# Nanobody design against N-(5'-phosphoribosyl)anthranilate isomerase

The target is N-(5'-phosphoribosyl)anthranilate isomerase from Selenomonadaceae.

Target sequence: MLVKICGIKTNEAADAVVEGNGDFLGMIFVKGRKRYLDPGLAEGISSKHKSIKKVGVFLDEDLERVNTIADFTCIDYVQLHGHESAEYASKIGLPVIKAFRWHDDFDVEAINKYPCEIVLIESFNKKTNGGTGEVFNWHEAAKEIKMIKKPVLIAGGITEDNIFELKELFPDDNIGVDVSSSLEINNCKSPEKIRSFLKKSKGI

Starting nanobody, numbered sequentially rather than by an antibody scheme: QVQLQESGGGLVQPGGSLRLSCAASGSVSLILFEGWYRQPPGKQREWVATIAKPGVLIYADSVKGRFAISRDNAKNTVYLQMNDLKPEDTAVYYCNARTETSRSWGQGTQVTVSS

A model of the two together, with the target as the first chain:
Amino acid sequence: MLVKICGIKTNEAADAVVEGNGDFLGMIFVKGRKRYLDPGLAEGISSKHKSIKKVGVFLDEDLERVNTIADFTCIDYVQLHGHESAEYASKIGLPVIKAFRWHDDFDVEAINKYPCEIVLIESFNKKTNGGTGEVFNWHEAAKEIKMIKKPVLIAGGITEDNIFELKELFPDDNIGVDVSSSLEINNCKSPEKIRSFLKKSKGI
Amino acid sequence: QVQLQESGGGLVQPGGSLRLSCAASGSVSLILFEGWYRQPPGKQREWVATIAKPGVLIYADSVKGRFAISRDNAKNTVYLQMNDLKPEDTAVYYCNARTETSRSWGQGTQVTVSS
């Protein structure tokens, strides 16, 4: 199972991801988010953690700025978390993770055509018009997710307690998880929680 | 090899301005990124601003709107214009240049913002 740990802001948290054999380390470049990381600090984390795939997260950012930050910070993947077009994504100089929100009219054919290496699926709350971090109904989504012809990361509300339910639903699929808030204490990533989660998720 | 020399530091009152300069010499054609870092008293070095080709500018949140980075290609010199200076801007400011394979630092220049 692929495991992405997102919202990394410190070397200590990054150390925990590497020690636990996490697959991806996520750093957020979306201004206004509480987990936002200055590009200079991200570059410092990258230089000390060369063995892990690093993901930079962006939301409807200027293309030239994305490519410049990606080069400066030495990340390995660009995650596009907004409404970025296929044409926009095709001009990114690195492999792309594209986030899509689960909803009733989910378009698998369009997702399969999108120029990205990895698909990320998260919940969408129509009342708030945004992602909530809540667990969406995996059982309802499973049929459509299985038709996606790319590696898939499931995001929103993933914990040590519910990850086995997810794995049982997708036993033979190349399904992974993207985890952030459940690994925090007082809005800070806990290295201990990261190690515990990775020991459990990578041990299965 | 890239060598860097900072200048322009000093003592300034809150609300004042300073302009830092960083002259580069050596293998300057290999430079991909140039920028400024600072080390406040008793704290770790922190990133301030970066300039990349062609003129893409990136700033730390704490200085955005007050500081401006620029480059004079004819002089191989990068500038940091610092406006509306605050006591928390007090630090040793370091110039940095990065190539594909190496990173170079200047010796630092002191900026002190005090009434």

All structures and outcomes described here are model-based predictions, and none has been tested by experiment.

1. The replacement T50Y, in the nanobody's CDR2, moves predicted binding downward. In the starting design, T50 rests against F72, an aromatic residue on a target helix. With tyrosine there, the model cannot place the nanobody on the target with confidence, so there are no new contacts to inspect. Pairing two aromatic rings can be favorable, but tyrosine is much larger than threonine and may simply not fit. The starting design remains the current lead.

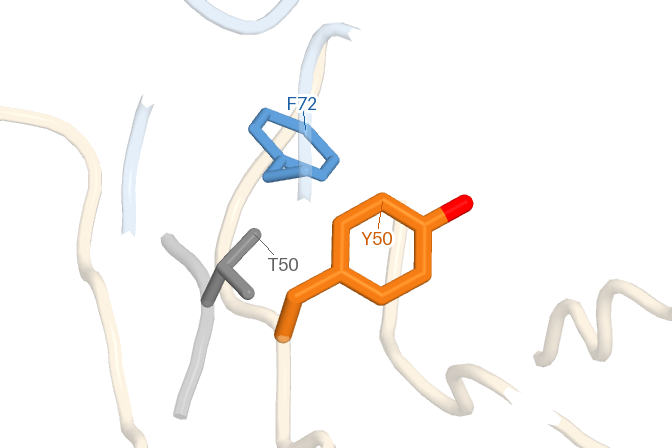
T50Y beside target F72, with the old side chain in gray, the new one in orange and the target's residues in blue. Here and below, any dashes link polar atoms that lie close in one sampled model; a bond that most other predictions lack is treated as absent in the text.

2. In terms of predicted binding, A52S is an improvement over the current lead. This CDR2 position only grazes target T68, whether it holds alanine or serine, and the added hydroxyl makes no evident hydrogen bond to the target. The change appears elsewhere, as the nanobody's I58 now lies against target F72. A small adjustment of the loop could be responsible, although the contacts at position 52 do not explain the gain. A52S is carried forward.

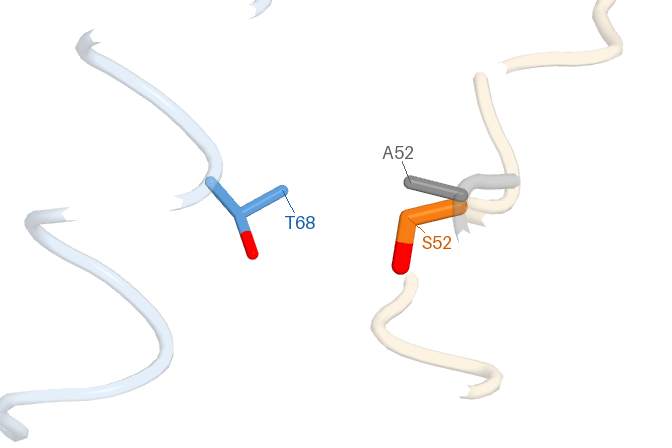
The A52S replacement, shown with target T68.

3. Following T50F and V56S together, the complex is predicted to be far less stable. In the current lead, these CDR2 residues touch different parts of the target: T50 meets F72, while V56 lies against E64 and T68. The mutant has no reliable modeled placement. Phenylalanine may crowd position 50, as tyrosine seemed to, and serine gives up the nonpolar surface of valine. Because the replacements arrive together, the loss cannot be assigned to either, and both are dropped.

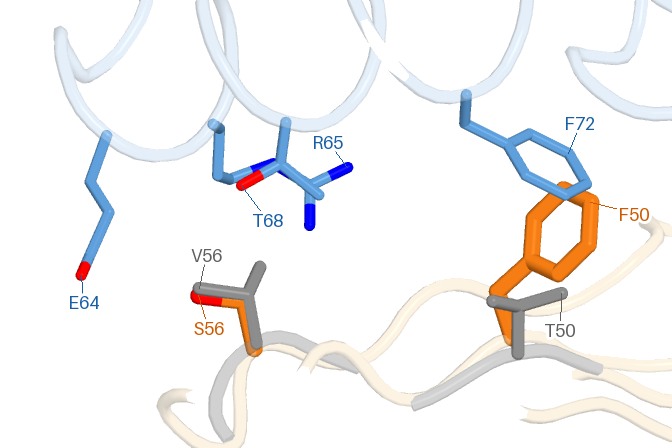
V56S and T50F laid onto the earlier design's pose, with target E64, R65, T68 and F72.

4. Computed against the current lead, V56I is essentially flat for binding. Isoleucine sits against target E64 and T68, just as valine does. Both side chains are nonpolar and branch at the beta carbon, so they offer a similar surface to this stretch of helix. The extra carbon appears to be tolerated without reaching any new partner. The lead keeps V56.

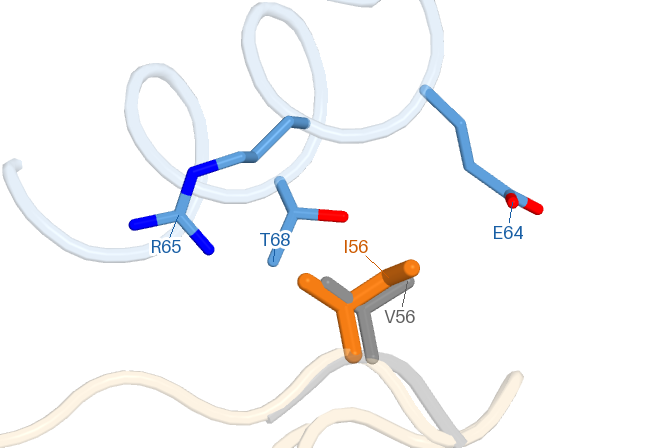
The V56I replacement, shown with target E64, R65 and T68.

5. The predicted effect of I58L is a large improvement in target engagement. Isoleucine at this CDR2 position contacts target F72, while leucine keeps that contact and also reaches target I69. In addition, the nanobody's framework residue D61 gains a backbone hydrogen bond to target D38. Leucine and isoleucine have the same atoms, but leucine branches one carbon farther from the backbone. That shape probably suits the hydrophobic surface formed by I69 and F72, and may let the neighboring framework settle against the target. This mutant becomes the current lead.

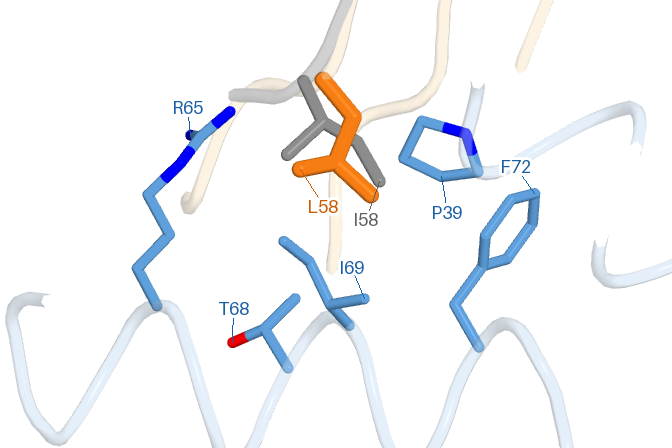
The I58L replacement, shown with target P39, R65, T68, I69 and F72.

6. The modeled complex suggests that R98Y, in CDR3, loosens binding relative to the current lead. Arginine does several jobs here: it forms a salt bridge with target E43, hydrogen-bonds to the backbone of target D71 and F72, and lies against F72. Tyrosine preserves only the packing with F72. The likely cost is the loss of the guanidinium group, whose positive charge and multiple hydrogen-bond donors suit a site offering a carboxylate and backbone oxygens. R98 stays.

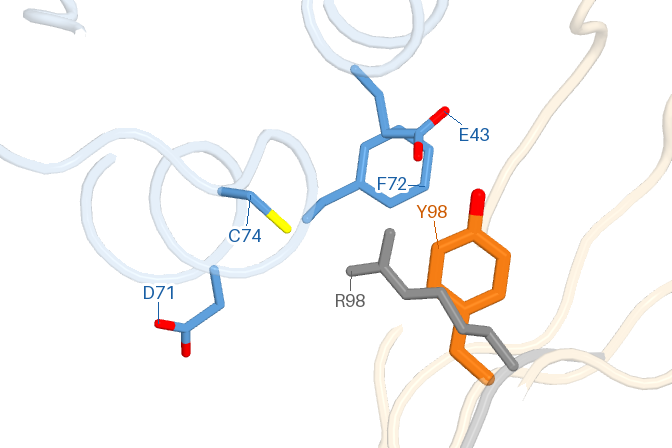
The R98Y replacement, shown with target E43, D71, F72 and C74.

7. With Y59F, predicted binding shows no clear movement in either direction. Y59, in CDR2, makes only a marginal contact with target D38, and phenylalanine has no consistent contact with the target. The replacement removes a hydroxyl while preserving the ring, and that hydroxyl seems to contribute little to the interface. The lead retains Y59.

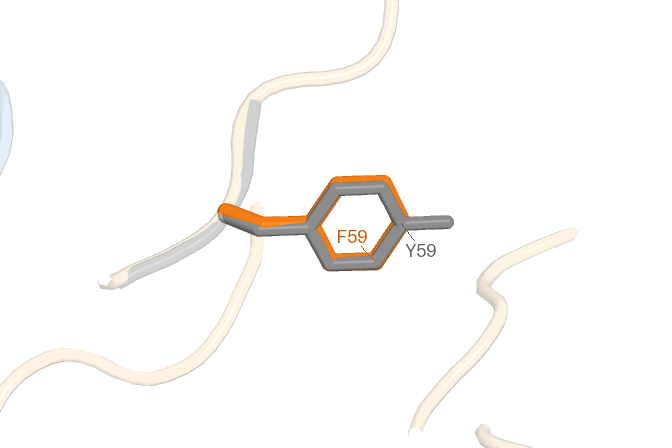
The Y59F replacement, with no target residue close enough to be drawn.

8. For predicted binding, L58E is a large step backward from the current lead. Leucine lies against target I69 and F72, whereas the glutamate mutant cannot be positioned on the target with any certainty. A carboxylate is costly to remove from water, and these nonpolar side chains offer no charge or hydrogen bond in return. That mismatch is a plausible cause, though there is no dependable structure to confirm it. L58 is kept.

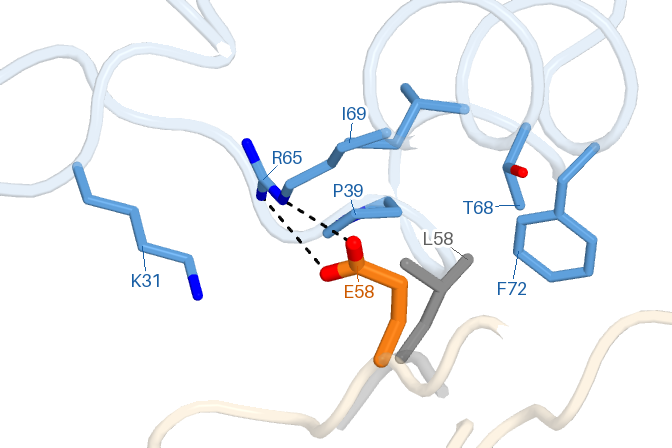
The L58E replacement, shown with target K31, P39, R65, T68, I69 and F72.

9. After F33Y, in CDR1, the modeled complex is much less stable. Phenylalanine sits against target D71 and F72. Tyrosine keeps those contacts and adds a hydrogen bond to D71, so the contacts alone do not account for the loss. The hydroxyl may be awkward to accommodate, or its new bond may not repay the water it has to shed. Notice that an added hydrogen bond need not make a better design. The lead keeps F33.

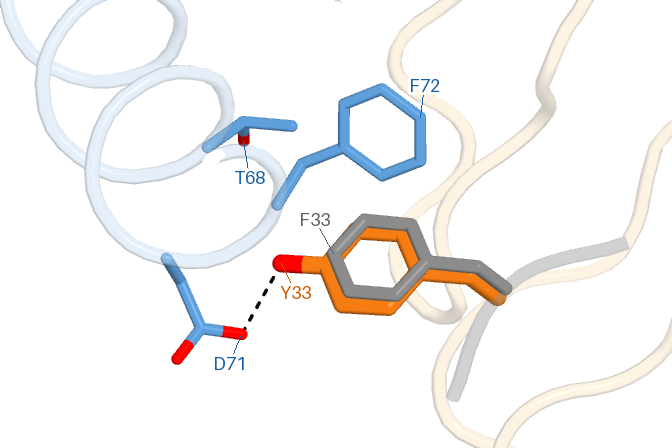
The F33Y replacement, shown with target T68, D71 and F72.

10. Comparing R98F with the current lead gives a negative result for computed binding. Phenylalanine touches target E43 and F72, but it cannot reproduce arginine's salt bridge to E43 or its hydrogen bonds to the backbone of target D71 and F72. Touching a glutamate is different from pairing with its charge. As with tyrosine, ring packing appears to be an inadequate substitute for the polar interactions, and R98 is retained.

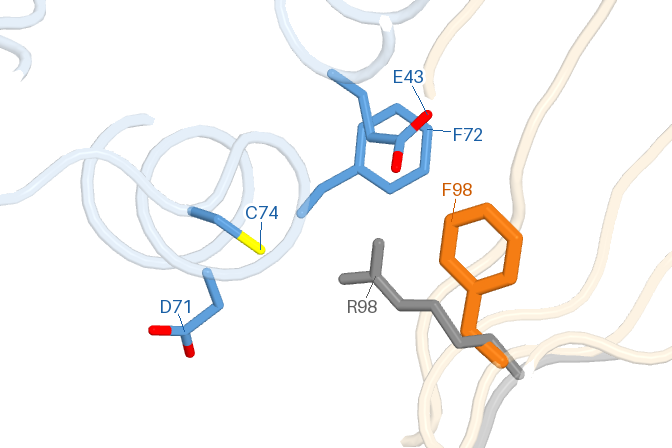
The R98F replacement, shown with target E43, D71, F72 and C74.

11. With F33Q and R98K together, predicted target engagement is greatly reduced. Q33 still touches target D71 and F72 and adds a hydrogen bond to the backbone of target T68. K98 retains the bond to the D71 backbone but loses the E43 salt bridge and arginine's contacts with F72.

Other nanobody contacts rearrange as well. S52 hydrogen-bonds to target T68, and both S52 and L58 press against that residue, while T50 loses target F72 and D61 loses its backbone hydrogen bond to target D38. The pattern suggests a shift toward T68 at the expense of the hold on F72. Neither replacement can be blamed individually, and neither is kept.

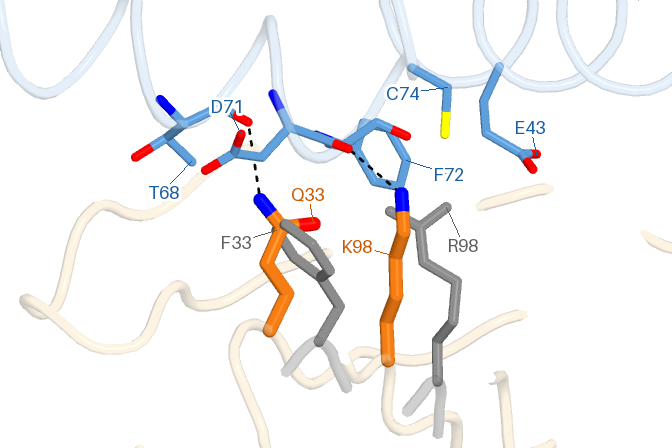
R98K and F33Q, shown with target E43, T68, D71, F72 and C74.

12. The model suggests that P54N and R103T together tighten binding. Position 54, in CDR2, only brushes target E64 as either proline or asparagine. In CDR3, R103 forms a salt bridge with target E43, whereas threonine makes no lasting contact with the target. The mutant thus improves while giving up a salt bridge, which the contacts do not explain. Removing proline might relax CDR2, or R103 might be redundant with R98, which also pairs with E43. The two effects are not separated, and both replacements enter the current lead.

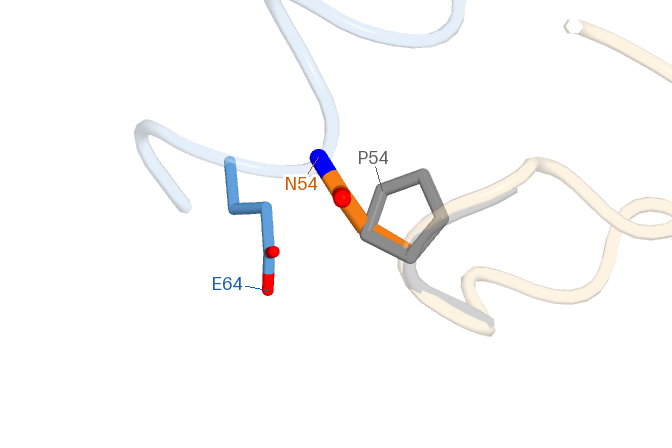
The P54N replacement, shown with target E64.

13. In predicted binding, L57H is neither a gain nor a loss relative to the current lead. This CDR2 residue hydrogen-bonds to target R65 through its backbone, and the bond persists with histidine. A main-chain interaction can survive a considerable change of side chain, which probably explains the tolerance here. The lead keeps L57.

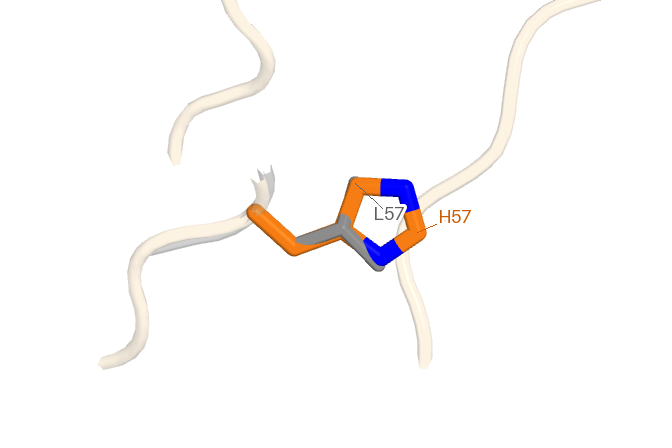
The L57H replacement, with no target residue near enough to be drawn.

14. With T50V, the complex is expected to be less stable. Valine contacts target F72 just as threonine does, so the contacts offer no direct explanation. The two residues are nearly the same size and shape, with a methyl group taking the place of the hydroxyl. Taken with the aromatic mutants, this suggests that position 50 favors both a compact side chain and threonine's polarity, perhaps to support the nanobody's own local structure. T50 stays.

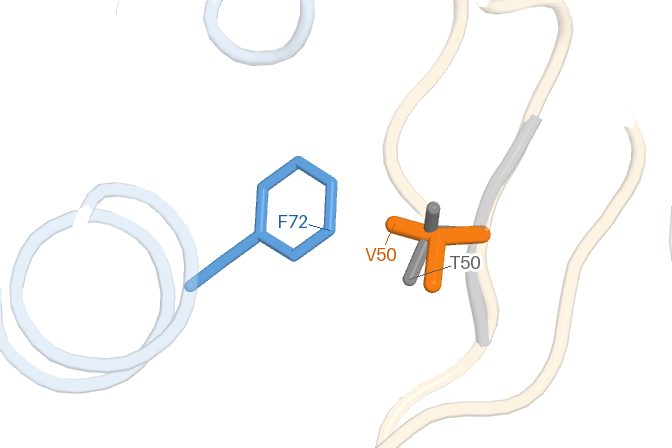
The T50V replacement, shown with target F72.

15. The computed outcome of N54Y with R98Y is strongly negative for binding. Y54 has no persistent target contact, giving up asparagine's light touch on target E64. Y98 again meets target F72 without the salt bridge to E43 or the hydrogen bonds to the D71 and F72 backbone. R98Y alone was already unfavorable, and the larger drop here hints that N54Y adds a cost. The lead has changed since that earlier mutant, however, so the comparison is imperfect. Both replacements are discarded.

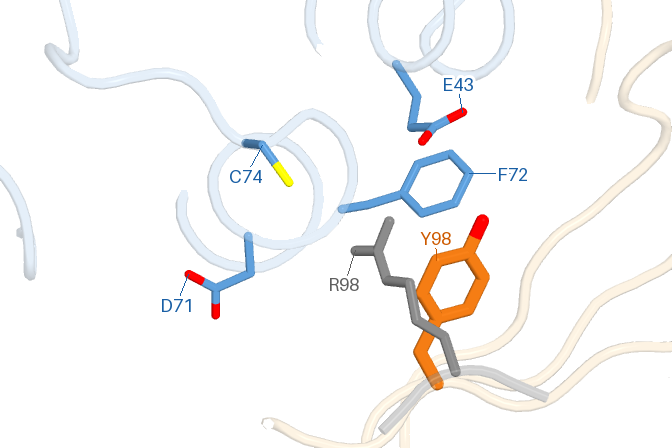
The R98Y replacement in this double mutant, shown with target E43, D71, F72 and C74.

16. Relative to the current lead, V56Y reduces predicted engagement of the target. Tyrosine keeps valine's contacts with target E64 and T68 and extends to target R65. Meanwhile, the nanobody's L57 loses its backbone hydrogen bond to R65, and its D61 no longer rests against target D38. The ring seems to gain its own contact by displacing its neighbors. Since isoleucine was tolerated, the position probably accepts a little extra bulk but not this much. V56 is retained.

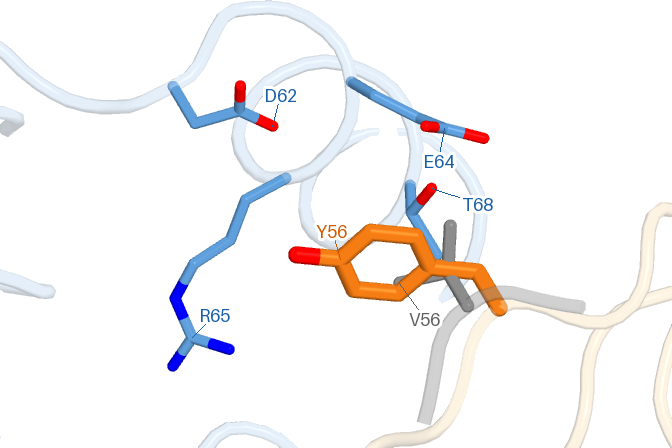
The V56Y replacement, shown with target D62, E64, R65 and T68.

17. Modeling indicates that R98V loosens binding compared with the current lead. Valine makes no sustained contact with the target, so the salt bridge to E43, the bonds to the D71 and F72 backbone and the packing with F72 all disappear. The nanobody's D61 also loses its packing against target D38. Valine is short and uncharged, and like the aromatic replacements it lacks the polar group this site appears to need. R98 stays.

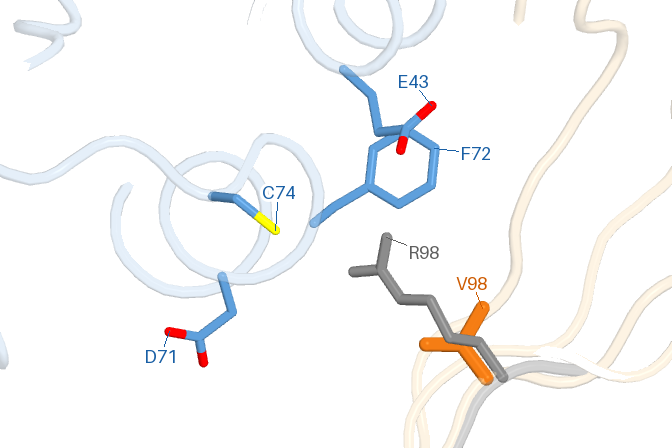
The R98V replacement, shown with target E43, D71, F72 and C74.

The best design overall is the lead established by mutant 12, carrying A52S, P54N, I58L and R103T. It is predicted to bind far better than the starting nanobody, and its interface is modeled with confidence.

Final sequence: QVQLQESGGGLVQPGGSLRLSCAASGSVSLILFEGWYRQPPGKQREWVATISKNGVLLYADSVKGRFAISRDNAKNTVYLQMNDLKPEDTAVYYCNARTETSTSWGQGTQVTVSS

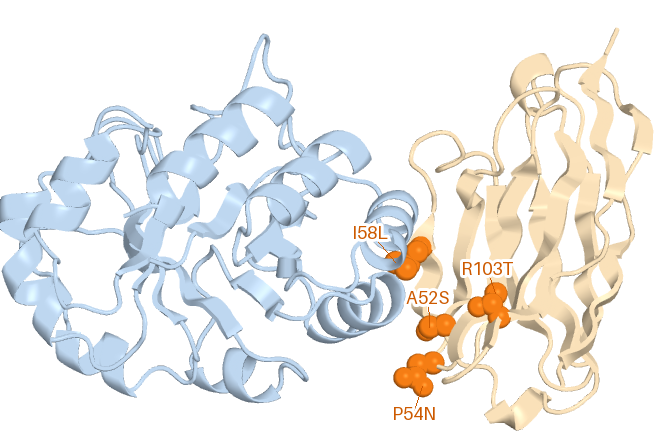
The whole final complex, with the target in pale blue, the nanobody in pale orange and the side chains that differ from the start as orange spheres.

The predictions favor a binder built around target F72, which the nanobody surrounds with F33, W47, T50, L58 and R98. Position 58 does best with leucine, whose nonpolar branch also reaches target I69. Position 33 favors phenylalanine over tyrosine, and position 50 favors threonine. At position 98, arginine is preferred to every alternative tried, probably because it combines a salt bridge to target E43, hydrogen bonds to the D71 and F72 backbone, and packing in one side chain.

Around that center, the predictions favor valine or isoleucine at position 56, against target E64 and T68, with the backbone of position 57 free to bond to target R65. The framework contributes through W47, which covers target D38, P39 and G40, and through D61, which forms a salt bridge with target K31 and a backbone hydrogen bond to D38, though neither nanobody residue was varied. S52 is favored, as is the pairing of N54 with T103, for reasons the contacts leave unclear. Positions 57 and 59 tolerate the side-chain changes tried.

The predictions argue against aromatic bulk at positions 50 and 56, valine at 50, an added hydroxyl at 33, a negative charge at 58 and uncharged replacements at 98. They favor preserving the fit around target F72 over adding contacts for their own sake.